# Editing a minibinder against Helicobacter pylori YbeY

The surface that this 86-residue minibinder covered on the endoribonuclease YbeY of Helicobacter pylori ran from a sheet of hydrophobic and acidic side chains, past the end of a helix, to a histidine-rich region. All structures and binding outcomes described here were computed rather than measured.

Target sequence: MLEIDNQTPLESDFLSLEKIANVLAPTQTIELVLVSDETMREINRDSRGCDYATDVLSFPLEAIPHTPLGSVVINMPLAQESALKLGHRLEDEIALLFIHGVLHLLGYDHEKDKGEQRQKESELIKTFNLPLSLIERAQD

Starting binder sequence: SLRVLETVRQRIREMKRFFRERLAERGFVLEEALLPAAGSGGLPDDGATNFYFRFPDGRRVKIVASGPTMEETLERAVAKARRARQ

The binder's first helix lay across target Glu31, Val33 and Phe59. A long binder loop passed target Ser47 and Arg48 on its way to His100 and His104, and the binder's second helix offered positive charges to target Asp109 and Glu111. Each trial was compared with the parent sequence, meaning the best design up to that point.

## Trial 1: R9Y/D46W/K80H

The R9Y/D46W/K80H variant was predicted to lose affinity and was set aside. Binder Arg9, Asp46 and Lys80 had formed salt bridges with target Glu42, Arg48 and Glu111, respectively. Largely uncharged rings could not be expected to preserve those pairs, but the variant could not be placed reliably on the target, leaving the cause unresolved.

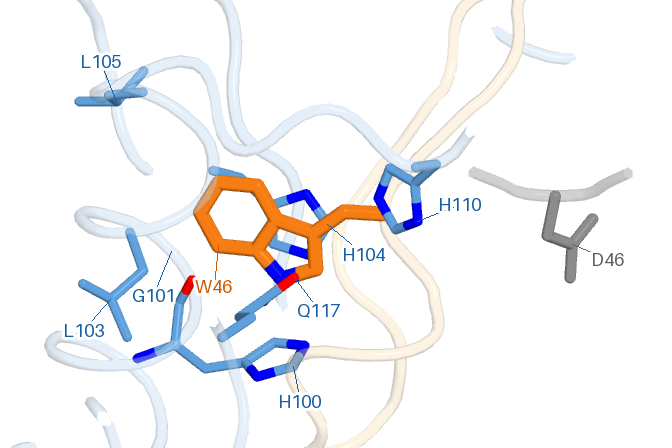
D46W is overlaid on the parent's pose near target His100 and His104, with the old side chain gray, the new one orange and target residues blue. Throughout, dashed lines are the polar contacts of just the one model drawn; the text counts only contacts that most of the models share.

## Trial 2: V4H/A33G/A37W

When V4H/A33G/A37W was applied, predicted binding stayed about flat, and the parent sequence was retained. Binder Val4 had packed against target Glu3, Asp5, Glu31 and Val33, whereas His4 made a backbone hydrogen bond to Asp5. Binder position 37 exchanged target Arg48 for Pro60, and position 33 lost a marginal contact with target Ser47. Gains and losses may have balanced.

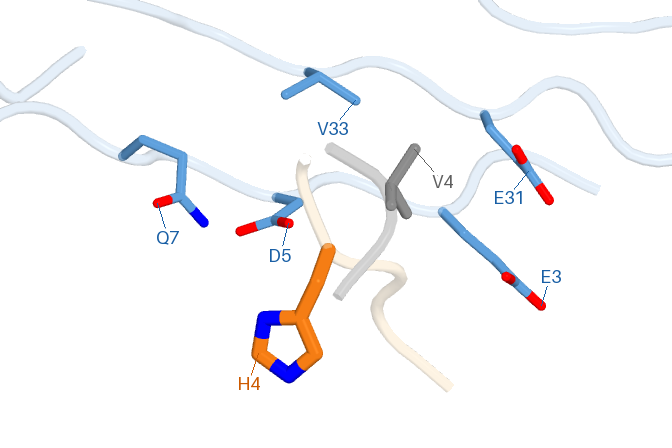
V4H is shown among target Glu3, Asp5, Glu31 and Val33.

## Trial 3: A65L

A65L was computed to give a worse binder and was dropped. Ala65, in the binder's third strand, had only grazed target Glu111, and no dependable model of the leucine complex emerged. The larger side chain may have crowded the binder's own fold, although the contacts did not establish this.

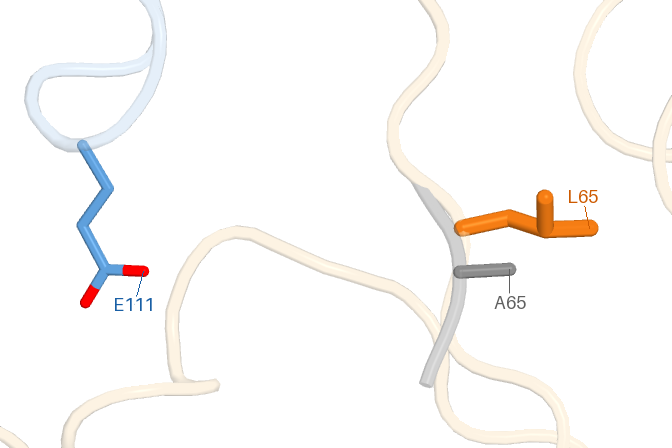
A65L is shown beside target Glu111.

## Trial 4: L35F/P36V/A38G

L35F/P36V/A38G was expected to leave the binder less able to bind and was not kept. In the binder loop, Leu35 had rested on target Ser47 and Phe59, Pro36 had brushed Arg48, and Ala38 had fitted against Val56, Leu57 and His104. The variant's placement was uncertain. Added bulk at position 35 or the missing side chain at position 38 could have unsettled the loop.

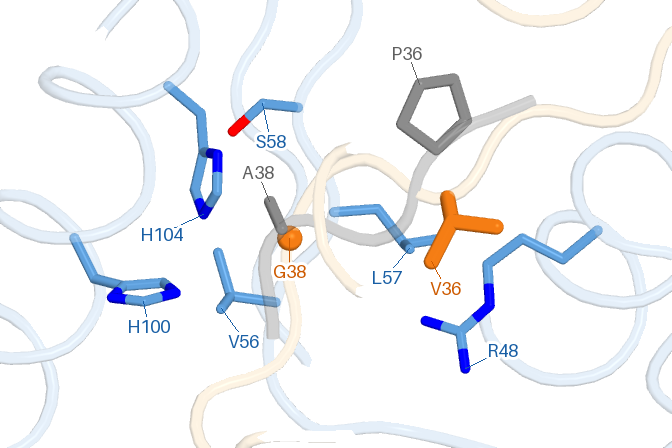
A38G and P36V are shown with target Arg48, Val56, Leu57 and His104.

## Trial 5: I12M/K16H

The I12M/K16H variant lost predicted affinity, so the parent sequence stood. On the binder's first helix, Ile12 had packed against target Ser47 and Phe59, while Lys16 had hydrogen-bonded to the backbone of target Asp46. The new contacts could not be modelled with confidence. Flexible methionine may have fitted less snugly than a branched residue, or histidine may have lacked lysine's reach.

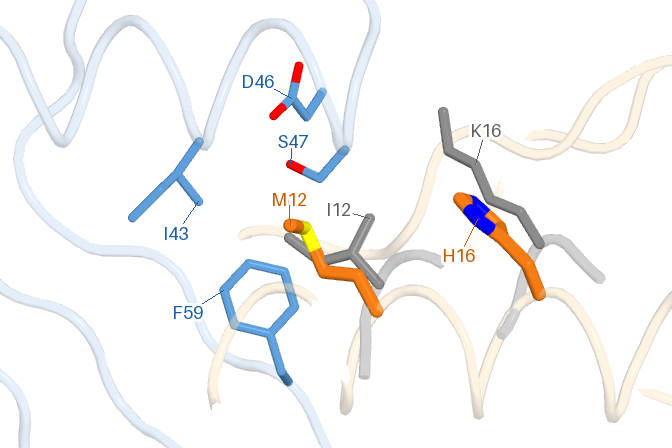
I12M and K16H are shown near target Asp46, Ser47 and Phe59.

## Trial 6: T7R/S40T

With T7R/S40T, predicted binding went up, and both edits were carried forward. Binder Thr7 had scarcely reached target Glu31 from the first helix, but the longer, positive Arg7 formed salt bridges with Glu3 and Glu31. In the binder loop, Thr40 kept serine's hydrogen bonds to target Asp55 and added packing against Asp55, His100 and Leu134. Either the charge pairing or the extra methyl group could have supplied the gain.

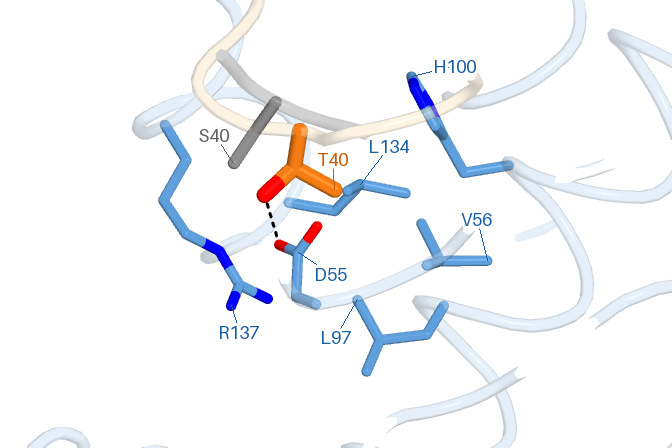
S40T is shown with target Asp55, His100 and Leu134.

## Trial 7: A38R

A38R gave a better predicted binder and entered the parent sequence. Binder Ala38 had contacted target Val56, Leu57, His100 and His104. Arg38 stayed against His104, made a backbone-to-backbone hydrogen bond with target Ser58 and paired with Asp109. Elsewhere, binder Arg3 gained a salt bridge with target Asp5, while binder Thr40 lost some contacts. The long side chain may have helped by reseating the loop, so charge was not necessarily the cause.

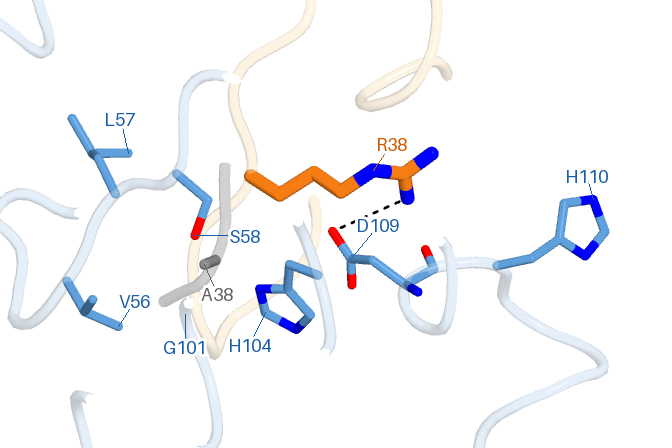
A38R is shown with target Ser58, His104 and Asp109.

## Trial 8: A37D/G39L/P68T

A37D/G39L/P68T was predicted to leave the binder far less able to bind and was discarded. Binder Asp37 gained a salt bridge with target Arg48 but lacked alanine's packing against Phe59. Binder Leu39, like the glycine before it, only skimmed the target, and Thr68 lost a faint contact with target Glu62. The binder shifted, breaking the backbone bond between its Arg38 and target Ser58. Displacement of the loop plausibly outweighed the new charge pair.

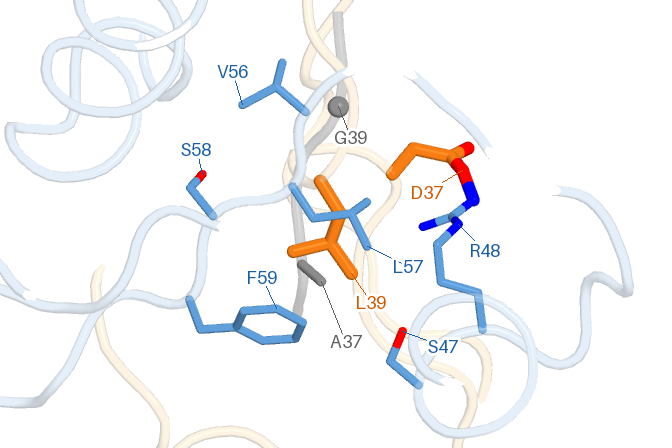
G39L and A37D are shown near target Arg48, Ser58 and Phe59.

## Trial 9: G41D

The G41D variant was predicted to gain affinity and became the parent sequence. Gly41, in the binder loop, had made no lasting contact. Asp41 formed a salt bridge with target Arg48 and a hydrogen bond with Tyr52, while binder Asp46 gave up its own bridge to that arginine. A carboxylate able to engage both target side chains probably explained the advantage.

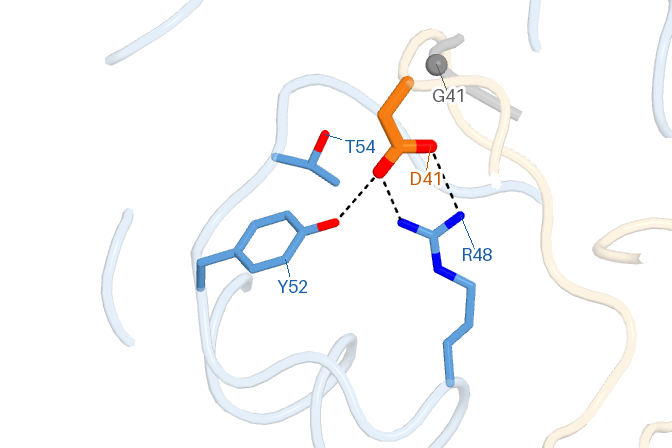
G41D is shown with target Arg48, Tyr52 and Thr54.

## Trial 10: L5G/K16E/R38K

When L5G/K16E/R38K was applied, predicted binding fell sharply, and the edits were dropped. Binder Gly5 lost leucine's packing against target Gln7, Val33 and Thr39, binder Glu16 lost the hydrogen bond to target Asp46, and binder Val8 left target Phe59. Binder Lys38 preserved most of arginine's interactions, so the damage probably lay in the first helix. Glycine tends to destabilize helices, and glutamate would poorly suit an acidic neighbor.

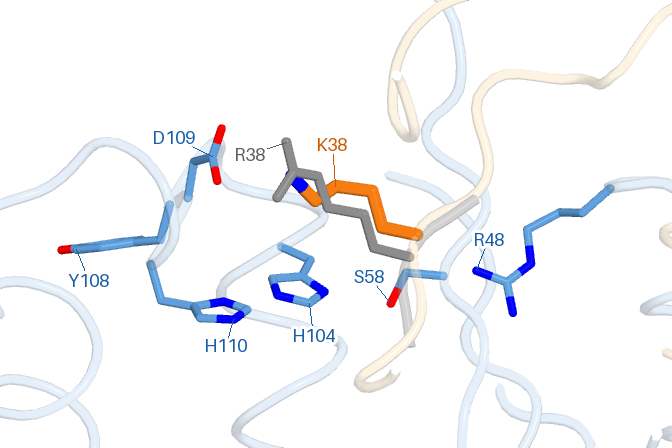
R38K is shown with target Ser58, His104 and Asp109.

## Trial 11: R3S/L35G/P36L

R3S/L35G/P36L was computed to give a better binder and was carried forward. Near the binder's amino terminus, Ser3 surrendered the salt bridge with target Asp5. In the binder loop, Gly35 kept the backbone hydrogen bond to target Ser47, and Leu36 added another while packing against that serine. Unlike proline, leucine has a backbone NH to donate, which may have helped, although no edit was tested alone.

Binder Leu34, Leu43 and Asp46 also gained contacts with target Gly49, Cys50 and Arg48, respectively, whereas binder Arg38 lost its bridge to target Asp109.

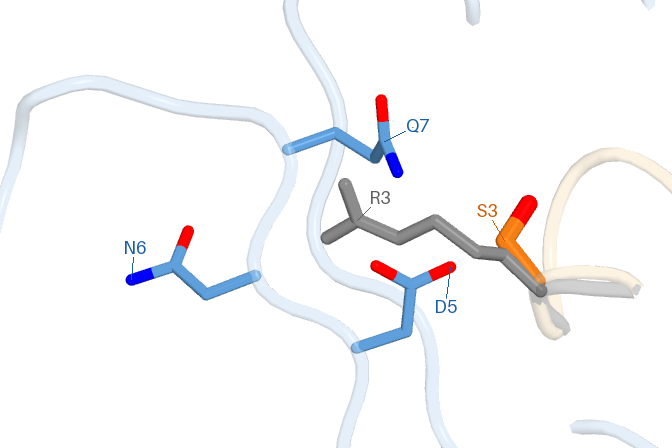
R3S is shown beside target Asp5, Asn6 and Gln7.

## Trial 12: R7K/R38M

R7K/R38M was expected to leave the binder about as able to bind, and both arginines were retained. Binder Lys7 reproduced the salt bridges with target Glu3 and Glu31. Binder Met38 lost arginine's hydrogen bonds to target Tyr108 and His110 but kept the Ser58 backbone bond and His104 packing. This suggested that either positive residue suited position 7, and that position 38 could do without charge.

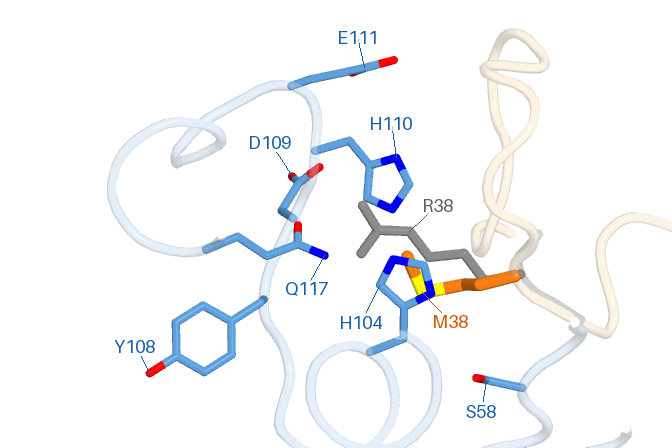
R38M is shown with target Ser58, His104, Tyr108 and His110.

## Trial 13: R11W/P68Y

The R11W/P68Y variant was predicted to lose affinity and was set aside. On the binder's first helix, Arg11 had paired with target Glu31, hydrogen-bonded to Ser71 and leaned on Leu61. Trp11 offered only packing, against target Phe59, Pro60 and Leu61. Binder loop position 68 traded a faint contact with target Glu62 for packing against His110. The aromatic contacts apparently did not repay the lost polar ones.

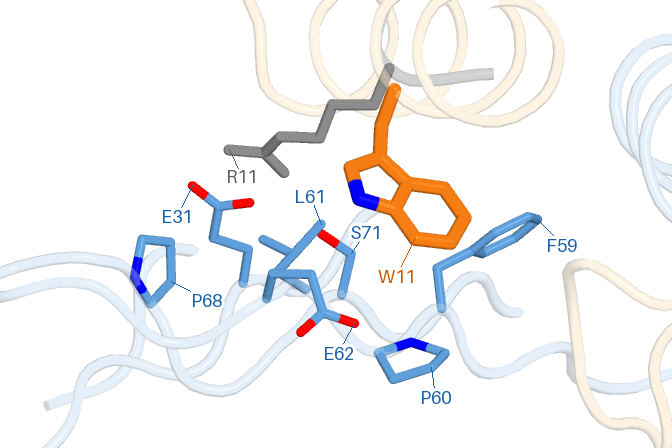
R11W is shown among target Glu31, Phe59, Leu61 and Ser71.

## Trial 14: R11V

With R11V, predicted binding went down, and Arg11 stayed. Binder Val11 still touched target Leu61 but could supply neither the salt bridge to Glu31 nor the hydrogen bond to Ser71. This single edit supported the inference that arginine's polar tip mattered here, beyond its hydrocarbon stem.

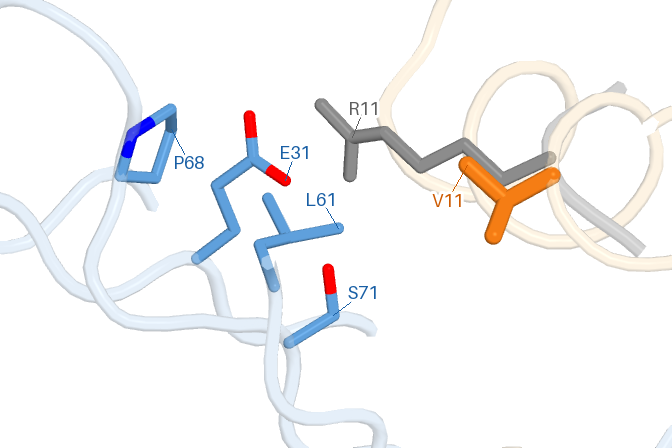
R11V is shown with target Glu31, Leu61 and Ser71.

## Trial 15: I12V

I12V was computed to be a roughly neutral change and was not adopted. On the binder's first helix, Val12 lost isoleucine's contact with target Asp46 but still packed against Ser47 and Phe59. The smaller branched side chain seemed sufficient to cover this patch.

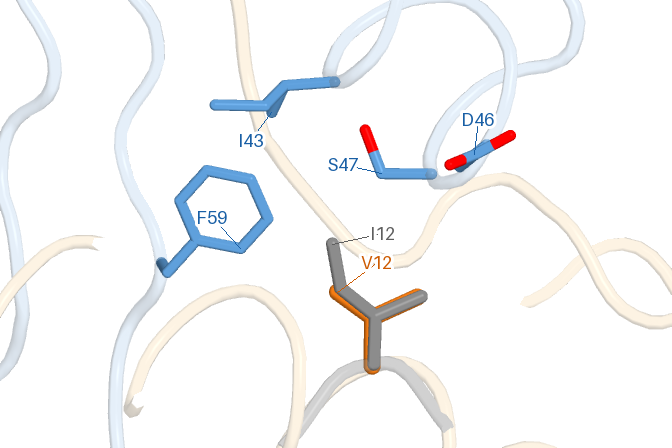
I12V is shown with target Asp46, Ser47 and Phe59.

## Trial 16: L5P/R7E/V8T

L5P/R7E/V8T was expected to leave the binder much less able to bind and was discarded. Binder Leu5 had contacted target Asp5, Gln7 and Thr39, binder Arg7 had paired with target Glu3 and Glu31, and binder Val8 had rested on target Phe59. No trustworthy arrangement emerged for the variant. Proline could have distorted the helix, glutamate could have repelled the acidic pair, and threonine could have weakened hydrophobic packing.

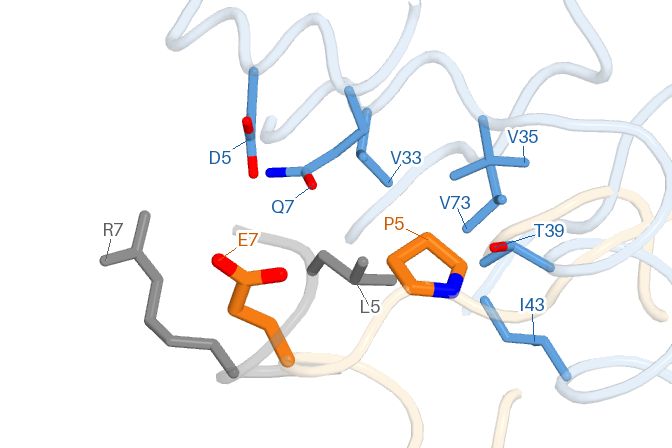
L5P and R7E are overlaid on the parent's pose near target Asp5, Gln7, Val33 and Thr39.

## Trial 17: L43P

The L43P variant was predicted to keep roughly the affinity of the parent sequence, which remained unchanged. In the binder loop, Pro43 packed against target Cys50 as leucine had, suggesting that either nonpolar residue sufficed. Binder Asp41 gained hydrogen bonds to target Arg48 and Thr54, without evident benefit.

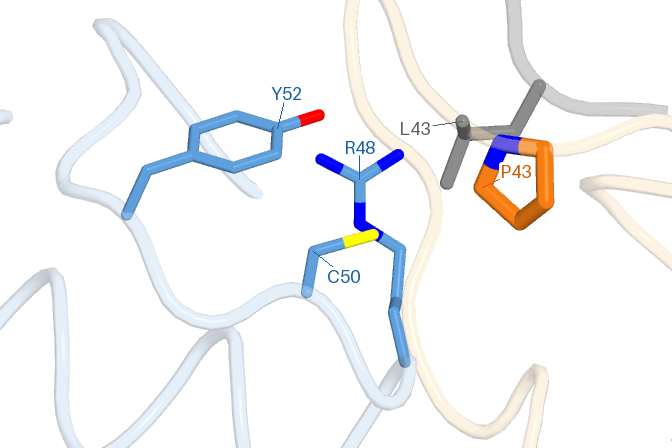
L43P is shown with target Arg48, Cys50 and Tyr52.

## The final design: R3S/T7R/L35G/P36L/A38R/S40T/G41D

The best design was that of trial 11, which included the edits of trials 6, 7 and 9. It was predicted to bind far better than the start, with a confidently modelled interface.

Final binder sequence: SLSVLERVRQRIREMKRFFRERLAERGFVLEEALGLARGTDGLPDDGATNFYFRFPDGRRVKIVASGPTMEETLERAVAKARRARQ

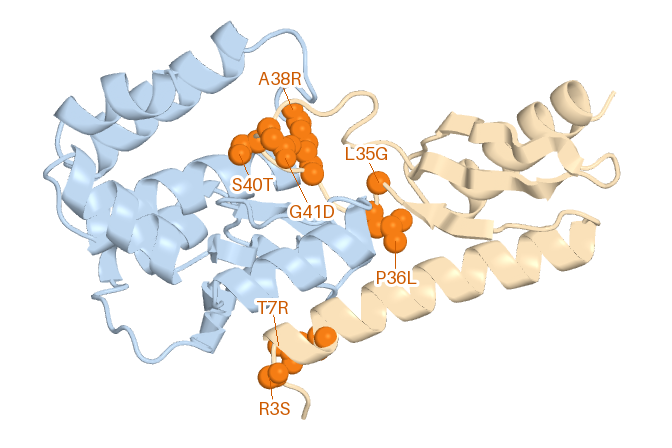
The final complex is shown with the target pale blue, the binder pale orange and side chains that differ from the start as orange spheres.

## What the predictions favored against YbeY

Along the binder's first helix, the predictions favored positive charge facing the target's acidic sheet: arginine or lysine at position 7 for target Glu3 and Glu31, and arginine at position 11 for target Glu31 and Ser71. Beside these, the best design kept nonpolar Leu5 and Val8, while either isoleucine or valine at position 12 covered target Phe59. It also kept Arg9 and Lys16, though neither was tested alone.

In the binder loop, the predictions favored backbone hydrogen bonds from positions 35 and 36 to target Ser47 and from position 38 to target Ser58. A long side chain at position 38, arginine or methionine, suited target His104. Binder Thr40 suited target Asp55, and binder Asp41 suited target Arg48 and Tyr52.

The predictions argued against hydrophobic replacements for binder Arg11 and against leucine at binder position 65. The largest predicted losses came from combined edits that put glycine or proline together with an acidic residue into the first helix, or that placed charge and bulk at loop positions 37 and 39, where the best design kept alanine and glycine.